# Shaping a minibinder against a thioredoxin

The target is a thioredoxin from Candidatus Poseidoniales. The binding site combines a largely hydrophobic surface, formed by a helix and neighbouring strands, with loops that expose polar side chains and backbone.

Target sequence: MHLRAMTHVDEALGQGGRITLLVIGRPGCDDCTRWHHELEQWEGSPLLDIVTLNIRSDLGSSFKEANTWASHIDMVPFNVLYVNGEACAHWNGGQLTGLTDRLAQTGGSPSS

Starting binder, 86 residues: NLNKGSISFESDNWRVVFDKGNLYRRMRKKSGKWAKPVKVSRKQREAIINALAIAADILKASKSKKDRRAGRRLERFIKRYRRLIQ

Predicted starting complex, target first:
């Protein structure tokens, strides 16, 4: 499936009945590279967008400032699901089974 | 008459049921116990069904035959659900 880089901290994610997976990593992270590769090899889904962010970039710093829950991101790869424009789940891990489980829980977050 | 029955999908860790016009979810806790069923609000239904459609696509791509079968069952649930709510 196609992965695209985030370009703006305030870009609209998870809009129009679509779901966005934000994949947060850093340079030199082997687990991040494996997760990106697994996502790229997957045929994908027509309702999913995958967006990447380097947490060490200037944009990564801006993202953490705009999303206070992100201040605790020390372990990568880190994932965020966006639904109806809101971050509804976030977790550390690089496995499709983790994504499947979080998709099944969508709409349950009290903080979104 | 199919309108009088219910449809469901179950995996090891979560379950979704459409019954009498209501969509319900149930999640398995880390303890191994099942959480109470939660009714999905009308506002959330489309987003949840779309999330499940993505989950089905993941499962269908799995190396596991069990997962691929689960993915196809979930796909059938979604197709059936969409017919019932027309």
């Amino acid at each position: 499936m196609h992965l695209r880089a985030m370009t703006h901290v305030d870009e609209a994610l998870g809009q129009g009945g679509r779901i966005t997976l934000l994949v947060i990593g850093r340079p030199g992270c082997d687990d991040c590279t494996r997760w990106h590769h697994e996502l790229e090899q997957w045929e994908g889904s027509p309702l999913l967008d995958i967006v990447t962010l380097n947490i060490r970039s200037d944009l990564g710093s801006s993202f953490k400032e705009a999303n206070t829950w992100a201040s605790h991101i020390d372990m990568v790869p880190f994932n965020v699901l966006y639904v109806n424009g809101e971050a509804c789940a976030h977790w550390n891990g690089g496995q499709l089974t983790g994504l499947t489980d979080r998709l099944a829980q969508t709409g349950g977050s009290p903080s979104s | 008459n199919l309108n009088k029955g219910s449809i469901s999908f179950e995996s090891d860790n979560w379950r979704v049921v459409f019954d009498k016009g209501n969509l319900y979810r149930r999640m398995r806790k880390k303890s191994g116990k099942w959480a109470k069923p939660v009714k999905v609000s009308r506002k959330q239904r489309e987003a949840i069904i779309n999330a499940l459609a993505i989950a089905a696509d993941i499962l269908k791509a799995s190396k596991s035959k069990k997962d691929r079968r689960a993915g196809r069952r979930l796909e059938r649930f979604i197709k059936r659900y969409r017919r019932l709510i027309q």

All structures and binding effects described here come from computation, and none has been measured in a laboratory.

In the starting model, the binder's first helix lays Ala51, Ile54, Ala55 and Ile58 against a target patch that includes Ile19, Trp42, Leu47, Leu96, Leu99 and Leu103. Each mutant makes one change to the binder, starting from the best design so far, and is compared with that design.

## Mutant 1

Q: Binder Lys39 sits in a loop and makes no lasting contact with the target. What does changing lysine 39 to arginine do?

A: The mutant scores about level with the starting design and is not kept. Arginine finds no stable partner either, so the change probably just swaps positive side chains outside the interface.

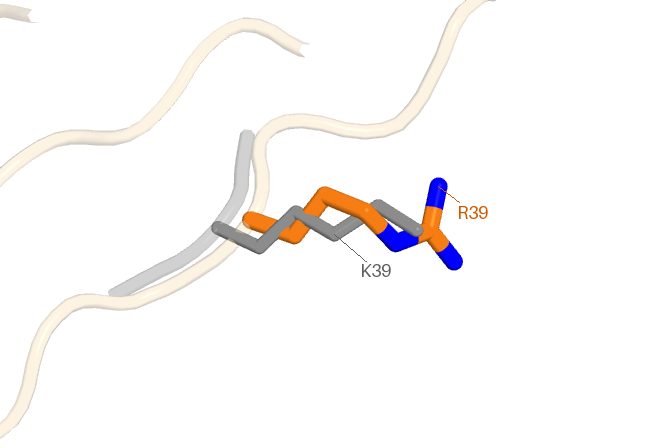
Lysine 39 to arginine, with the old side chain gray and the new one orange; target residues, blue in close-ups, are too distant to appear here. Each close-up shows one of several predicted models, with close polar atoms joined by dashes; the text follows the consensus of the predictions, so the two can differ.

## Mutant 2

Q: Ile54, in the binder's first helix, nestles among target Ile19, Ser45, Leu47, Leu48 and Leu103. How does isoleucine 54 to valine fare?

A: Predicted binding is essentially unchanged, and isoleucine stays. Valine reaches the same residues, suggesting that this patch tolerates a slightly smaller branched hydrophobic side chain.

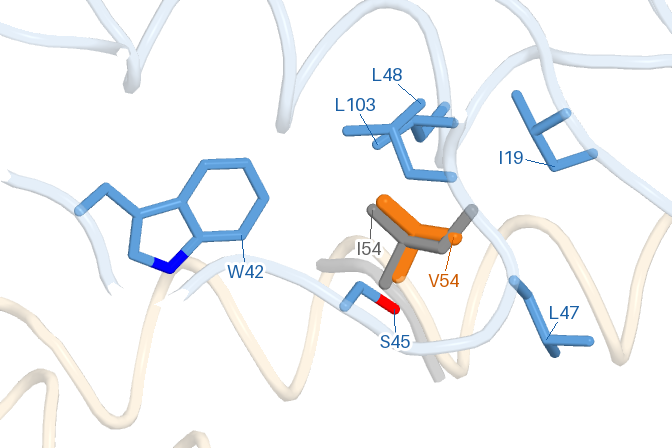
Isoleucine 54 to valine, among target Ile19, Trp42, Ser45, Leu47, Leu48 and Leu103.

## Mutant 3

Q: On the same helix, Asn50 hydrogen-bonds to the backbone of target Gly17 and rests against Leu47. What follows from changing asparagine 50 to arginine?

A: There is no clear predicted gain or loss, so asparagine remains. Arginine gives up the hydrogen bond but lies against both target residues, and that packing may compensate.

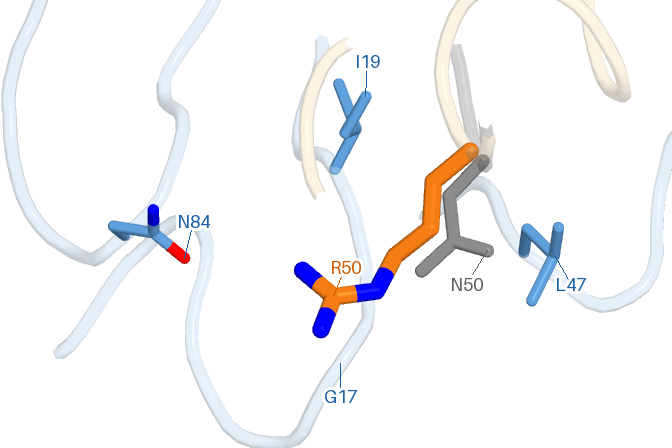
Asparagine 50 to arginine, near target Gly17, Ile19, Leu47 and Asn84.

## Mutant 4

Q: Asp57, farther along the binder helix, touches target Ser45 and hydrogen-bonds to it. What is the effect of aspartate 57 to asparagine?

A: The mutant is a poorer predicted binder and is set aside. Asparagine bonds to the backbone of target Gly44 instead, while binder Ile54 gains contact with target Trp42. The two side chains are similar in size, so the loss likely reflects the missing charge or Ser45 bond.

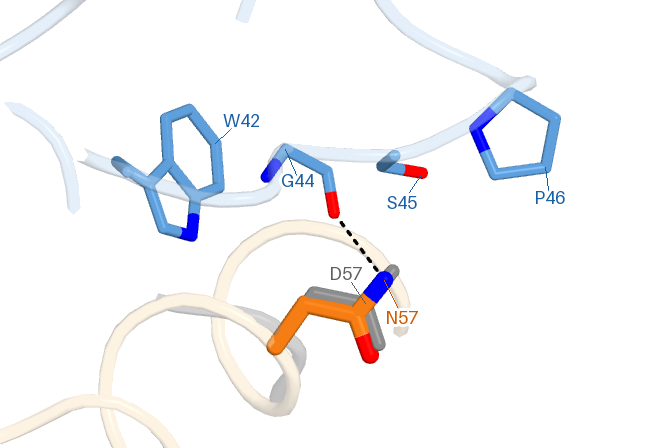
Aspartate 57 to asparagine, beside target Trp42, Gly44, Ser45 and Pro46.

## Mutant 5

Q: Asn13 lies in a binder loop with no consistent target partner. How does asparagine 13 to arginine compare?

A: It scores about the same and is not carried forward. Arginine does reach target Asp101 and forms a salt bridge. On an exposed surface, the cost of shedding water and ordering a long side chain may cancel that attraction.

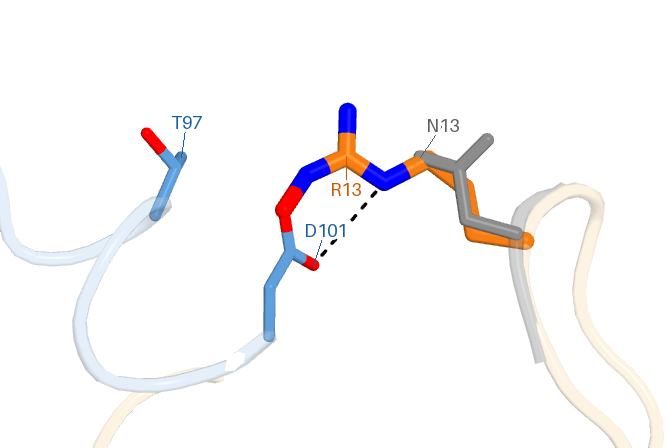
Asparagine 13 to arginine, with target Thr97 and Asp101.

## Mutant 6

Q: The binder helix hydrogen-bonds to target Ser45 through Asp57. What happens on changing aspartate 57 to glycine?

A: The change is expected to hurt, and aspartate stays. Glycine makes no lasting target contact, although binder Ile54 picks up target Trp42. Losing the Ser45 bond is a likely cause, and glycine's flexibility may also loosen the helix.

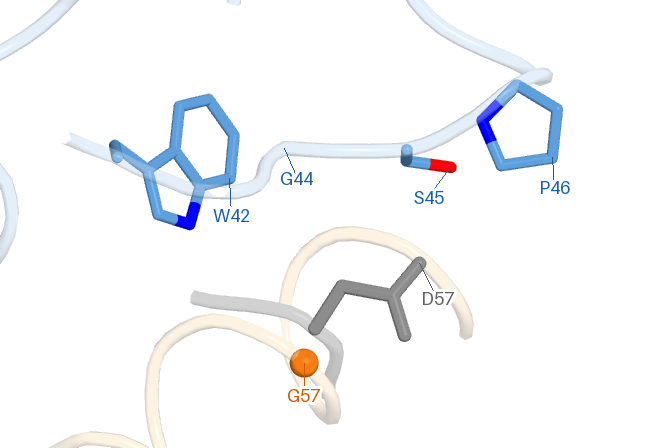
Aspartate 57 to glycine, near target Trp42, Gly44, Ser45 and Pro46.

## Mutant 7

Q: Gln44, early in the binder's first helix, only grazes target Gly107. What does glutamine 44 to leucine do?

A: This mutant scores below the best design so far and is dropped. Leucine brushes target Asn84, Thr106 and the tail from Ser109 to Ser111. Binder Trp14 shifts from target Ala104 to Gln105, Gly107 and Gly108, and binder Arg25 loses its bond to the Ala104 backbone. Leucine may suit these mostly polar surroundings poorly and unsettle nearby contacts.

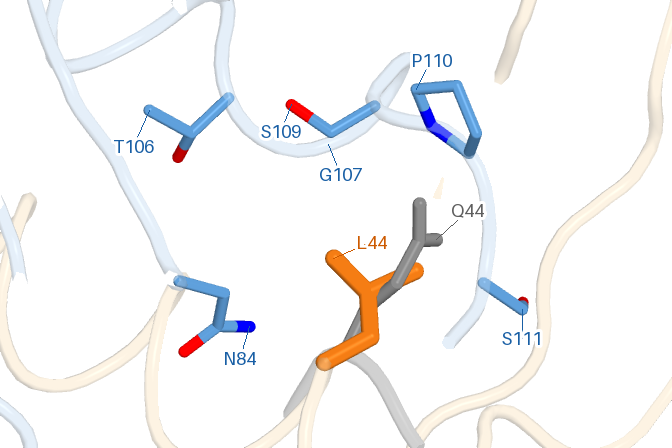
Glutamine 44 to leucine, with target Asn84, Thr106, Gly107 and Ser109 through Ser111.

## Mutant 8

Q: From the binder's third strand, Arg25 hydrogen-bonds to the backbone of target Ala104, Gln105 and Thr106. How does arginine 25 to leucine fare?

A: The mutant is predicted to bind more weakly, so arginine remains. Leucine touches target Gly107, but its side chain cannot donate hydrogen bonds. In this design, those bonds plausibly help hold the end of the target helix.

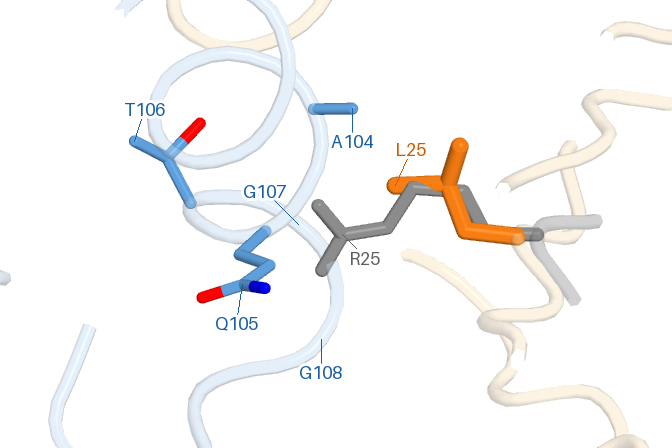
Arginine 25 to leucine, beside target Ala104 through Gly108.

## Mutant 9

Q: Binder Arg25 bonds to the target backbone from Ala104 to Thr106. What about arginine 25 to proline?

A: The result is a predicted loss, and the change is discarded. Proline only skims target Ala104, Gly107 and Gly108. The missing hydrogen bonds may again matter, and proline's ring could also distort the strand.

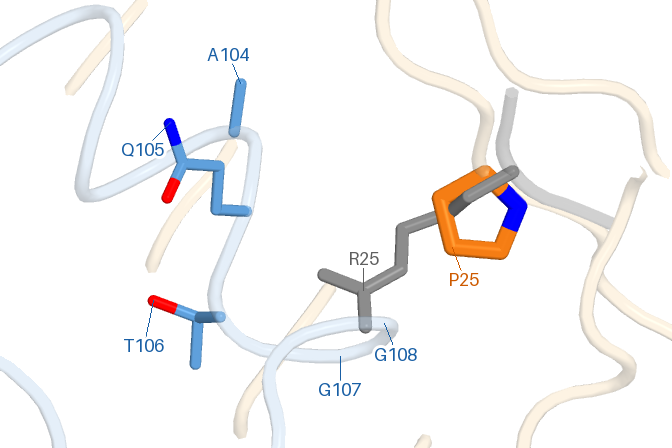
Arginine 25 to proline, near target Ala104 through Gly108.

## Mutant 10

Q: Asp57 presents a short, charged side chain from the binder helix to target Ser45. What comes of changing aspartate 57 to methionine?

A: The mutant scores far below the best design so far and is not kept. Methionine makes only glancing contact with target Trp42, Gly44 and Ser45. It apparently sacrifices the hydrogen bond without gaining useful packing.

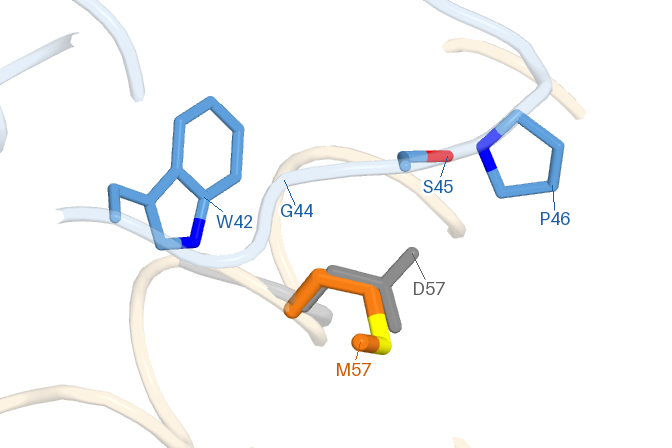
Aspartate 57 to methionine, with target Trp42, Gly44, Ser45 and Pro46.

## Mutant 11

Q: Binder Asp57 is negatively charged where it meets target Ser45. What does reversing the charge, aspartate 57 to lysine, do?

A: It gives a poorer predicted binder, so aspartate stays. Lysine lies against target Trp42 and Ser45 and bonds to the Gly44 backbone. Elsewhere, binder Asn13 and Trp14 gain bonds to target Asp101, while binder Asn50 loses its bond to target Gly17 and binder Ile54 leaves Ser45. The new contacts seemingly cannot replace those lost, including aspartate's bond to serine.

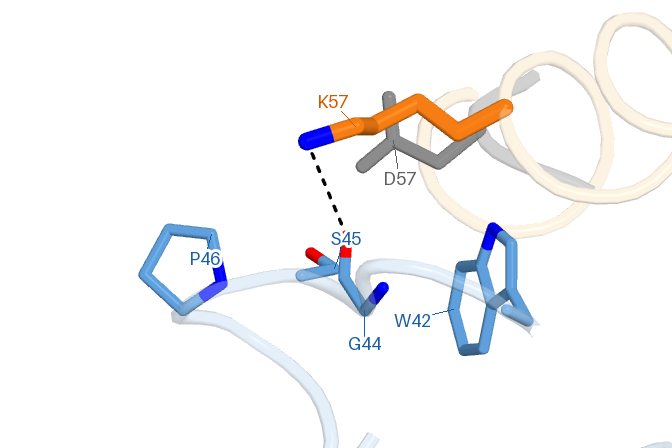
Aspartate 57 to lysine, beside target Trp42, Gly44, Ser45 and Pro46.

## Mutant 12

Q: Ala53, in the binder's first helix, lightly brushes target Ser45 and Leu47. How does alanine 53 to serine compare?

A: Predicted binding holds steady, and alanine is retained. Serine makes the same faint contacts, and its hydroxyl appears to find no partner at this edge of the interface.

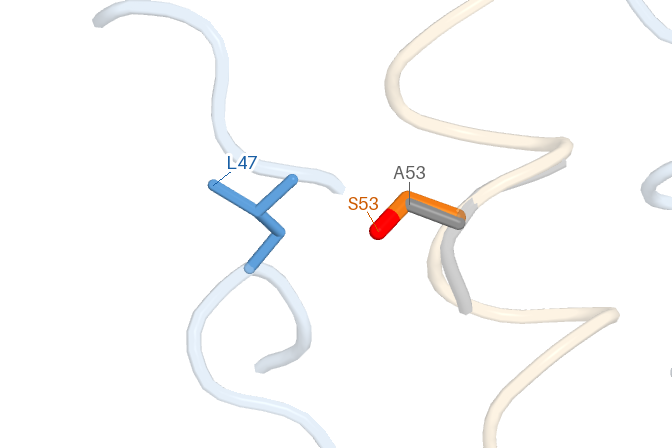
Alanine 53 to serine, next to target Leu47.

## Mutant 13

Q: Binder Ile48, on the same helix, makes only slight contact with target Thr106. What follows from isoleucine 48 to histidine?

A: The mutant is predicted to bind more tightly and becomes the best design so far. Histidine settles against target Ala104 and Thr106, hydrogen-bonding to the threonine's backbone and side chain. Binder Ala55 and Ile58 also reach target Thr100, though binder Arg25 loses its Ala104 bond. The gain probably comes from a ring that can both pack and form hydrogen bonds where the target helix ends.

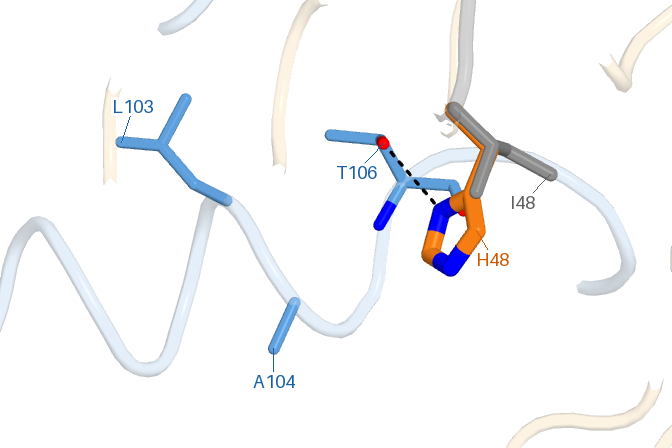
Isoleucine 48 to histidine, with target Leu103, Ala104 and Thr106.

## Mutant 14

Q: With His48 in place, Trp14 on the binder's second strand rests against target Asp101 and Ala104. What does tryptophan 14 to phenylalanine do?

A: It brings a predicted gain and is carried forward with His48. Phenylalanine keeps only the Ala104 contact, and binder Ala55 and Ile58 lose touch with target Thr100. A smaller ring may fit more comfortably, but the contacts alone do not explain the improvement.

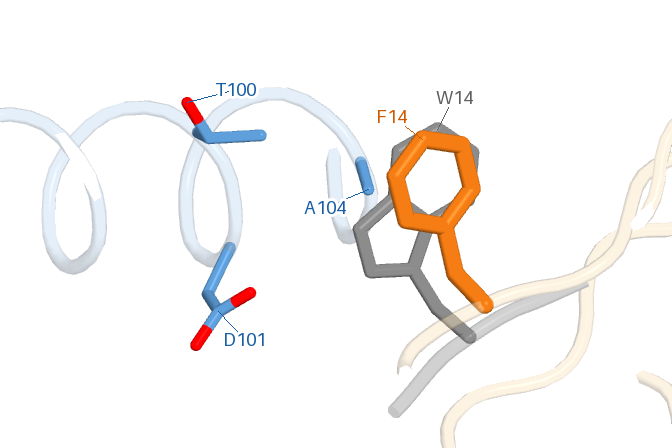
Tryptophan 14 to phenylalanine, near target Thr100, Asp101 and Ala104.

## Mutant 15

Q: In the binder carrying Phe14 and His48, Asn50 still bonds to the backbone of target Gly17 and touches Leu47. How does asparagine 50 to leucine fare?

A: The two designs score about alike, so asparagine stays. Leucine spreads across target Gly17, Arg18, Ile19 and Leu47 without the Gly17 bond. Binder Arg25 loses its bond to the backbone of target Thr106, and binder His48 its bond to that side chain. Broader packing may offset the lost polar contacts.

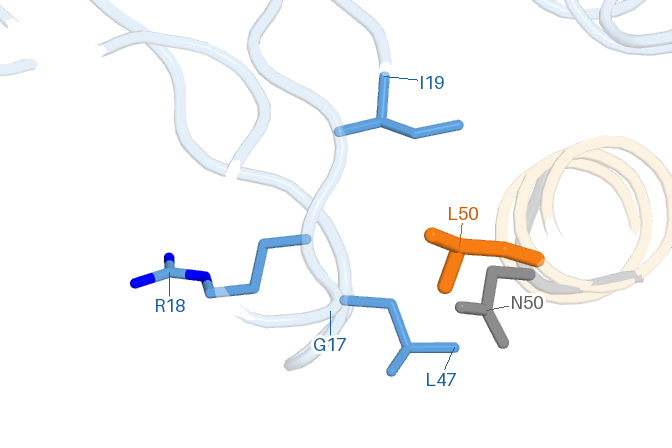
Asparagine 50 to leucine, beside target Gly17, Arg18, Ile19 and Leu47.

## Mutant 16

Q: Lys39, in its binder loop, now just grazes target Gly108. What is the effect of lysine 39 to alanine?

A: The change is predicted to be neutral and is not adopted. Alanine makes the same marginal contact. Together with the arginine mutant, this suggests that neither length nor charge matters much here.

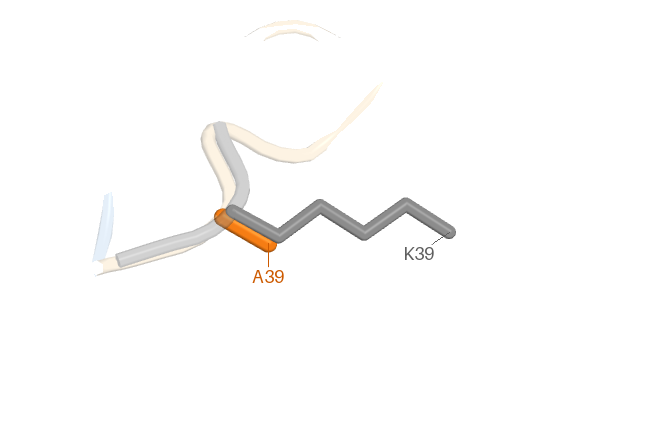
Lysine 39 to alanine, with no target residue close enough to be drawn.

## Mutant 17

Q: In the best design so far, helix residue Asp57 still hydrogen-bonds to target Ser45. What happens with aspartate 57 to isoleucine?

A: The predicted loss is large, and aspartate remains. Isoleucine contacts target Trp42 and Ser45 without a hydrogen bond, and binder Ile54 loses contact with Ser45. As with methionine, a hydrophobic side chain seems a particularly poor match for this loop's polar groups.

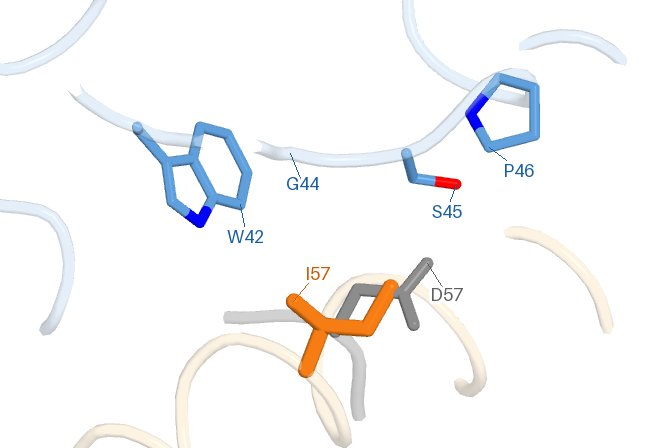
Aspartate 57 to isoleucine, near target Trp42, Gly44, Ser45 and Pro46.

## Mutant 18

Q: Arg25, on the binder's third strand, now leans on target Gln105 and bonds to the backbone of Gln105, Thr106 and Gly107. What does arginine 25 to valine do?

A: Predicted binding is about the same, and arginine is kept. Valine merely brushes target Ala104, which binder Leu52 now contacts. Binder Gln44 loses its bond to target Gly108, and binder His48 its bond to the target's Thr106 side chain.

These contacts do not readily explain why valine is tolerated when leucine and proline are not. Valine's preference for strands may help, or His48 may reduce the need for arginine. Both the replacement and the surrounding design differ, so the explanations cannot be separated.

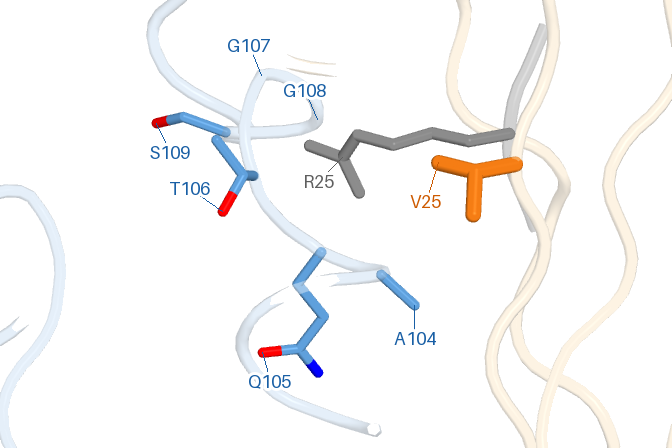
Arginine 25 to valine, with target Ala104 through Ser109.

## What this target wants from a binder

The best design overall combines isoleucine 48 to histidine with tryptophan 14 to phenylalanine. It scores above the starting design, and its interface is predicted with confidence.

Final sequence: NLNKGSISFESDNFRVVFDKGNLYRRMRKKSGKWAKPVKVSRKQREAHINALAIAADILKASKSKKDRRAGRRLERFIKRYRRLIQ

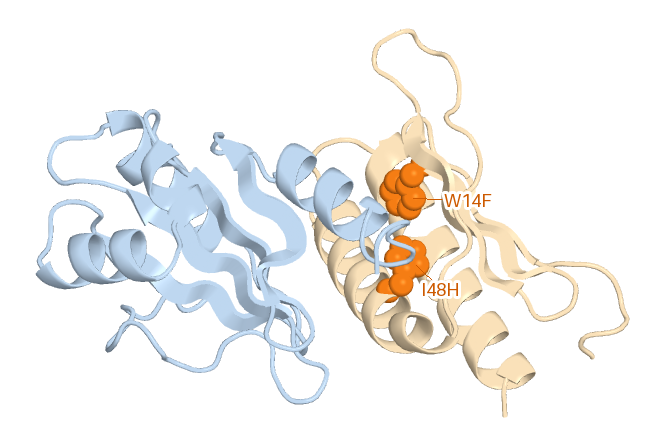
The final complex, with the target pale blue, the binder pale orange and the side chains that differ from the start as orange spheres.

The predictions favor a hydrophobic helix face flanked by well-placed hydrogen bonds. Binder Ala51, Ile54, Ala55 and Ile58 cover the target patch around Leu103, Leu47 and Trp42. Of these, only position 54 is tested, and it accepts valine as well as isoleucine.

On one flank, the predictions favor aspartate at binder position 57, bonded to target Ser45. On the other, they favor histidine over isoleucine at binder position 48, facing target Thr106, and phenylalanine over tryptophan at 14, facing target Ala104. Binder Gln44 and Arg25 add bonds to the nearby target backbone, although valine is tolerated at 25 in the final design.

The changes tried at binder positions 13, 39, 50 and 53 bring no predicted benefit, even when they add a salt bridge or wider packing. The predictions argue against leucine at 44 and leucine or proline at 25, at least in the starting design, and against every replacement tried for Asp57, above all the hydrophobic methionine and isoleucine.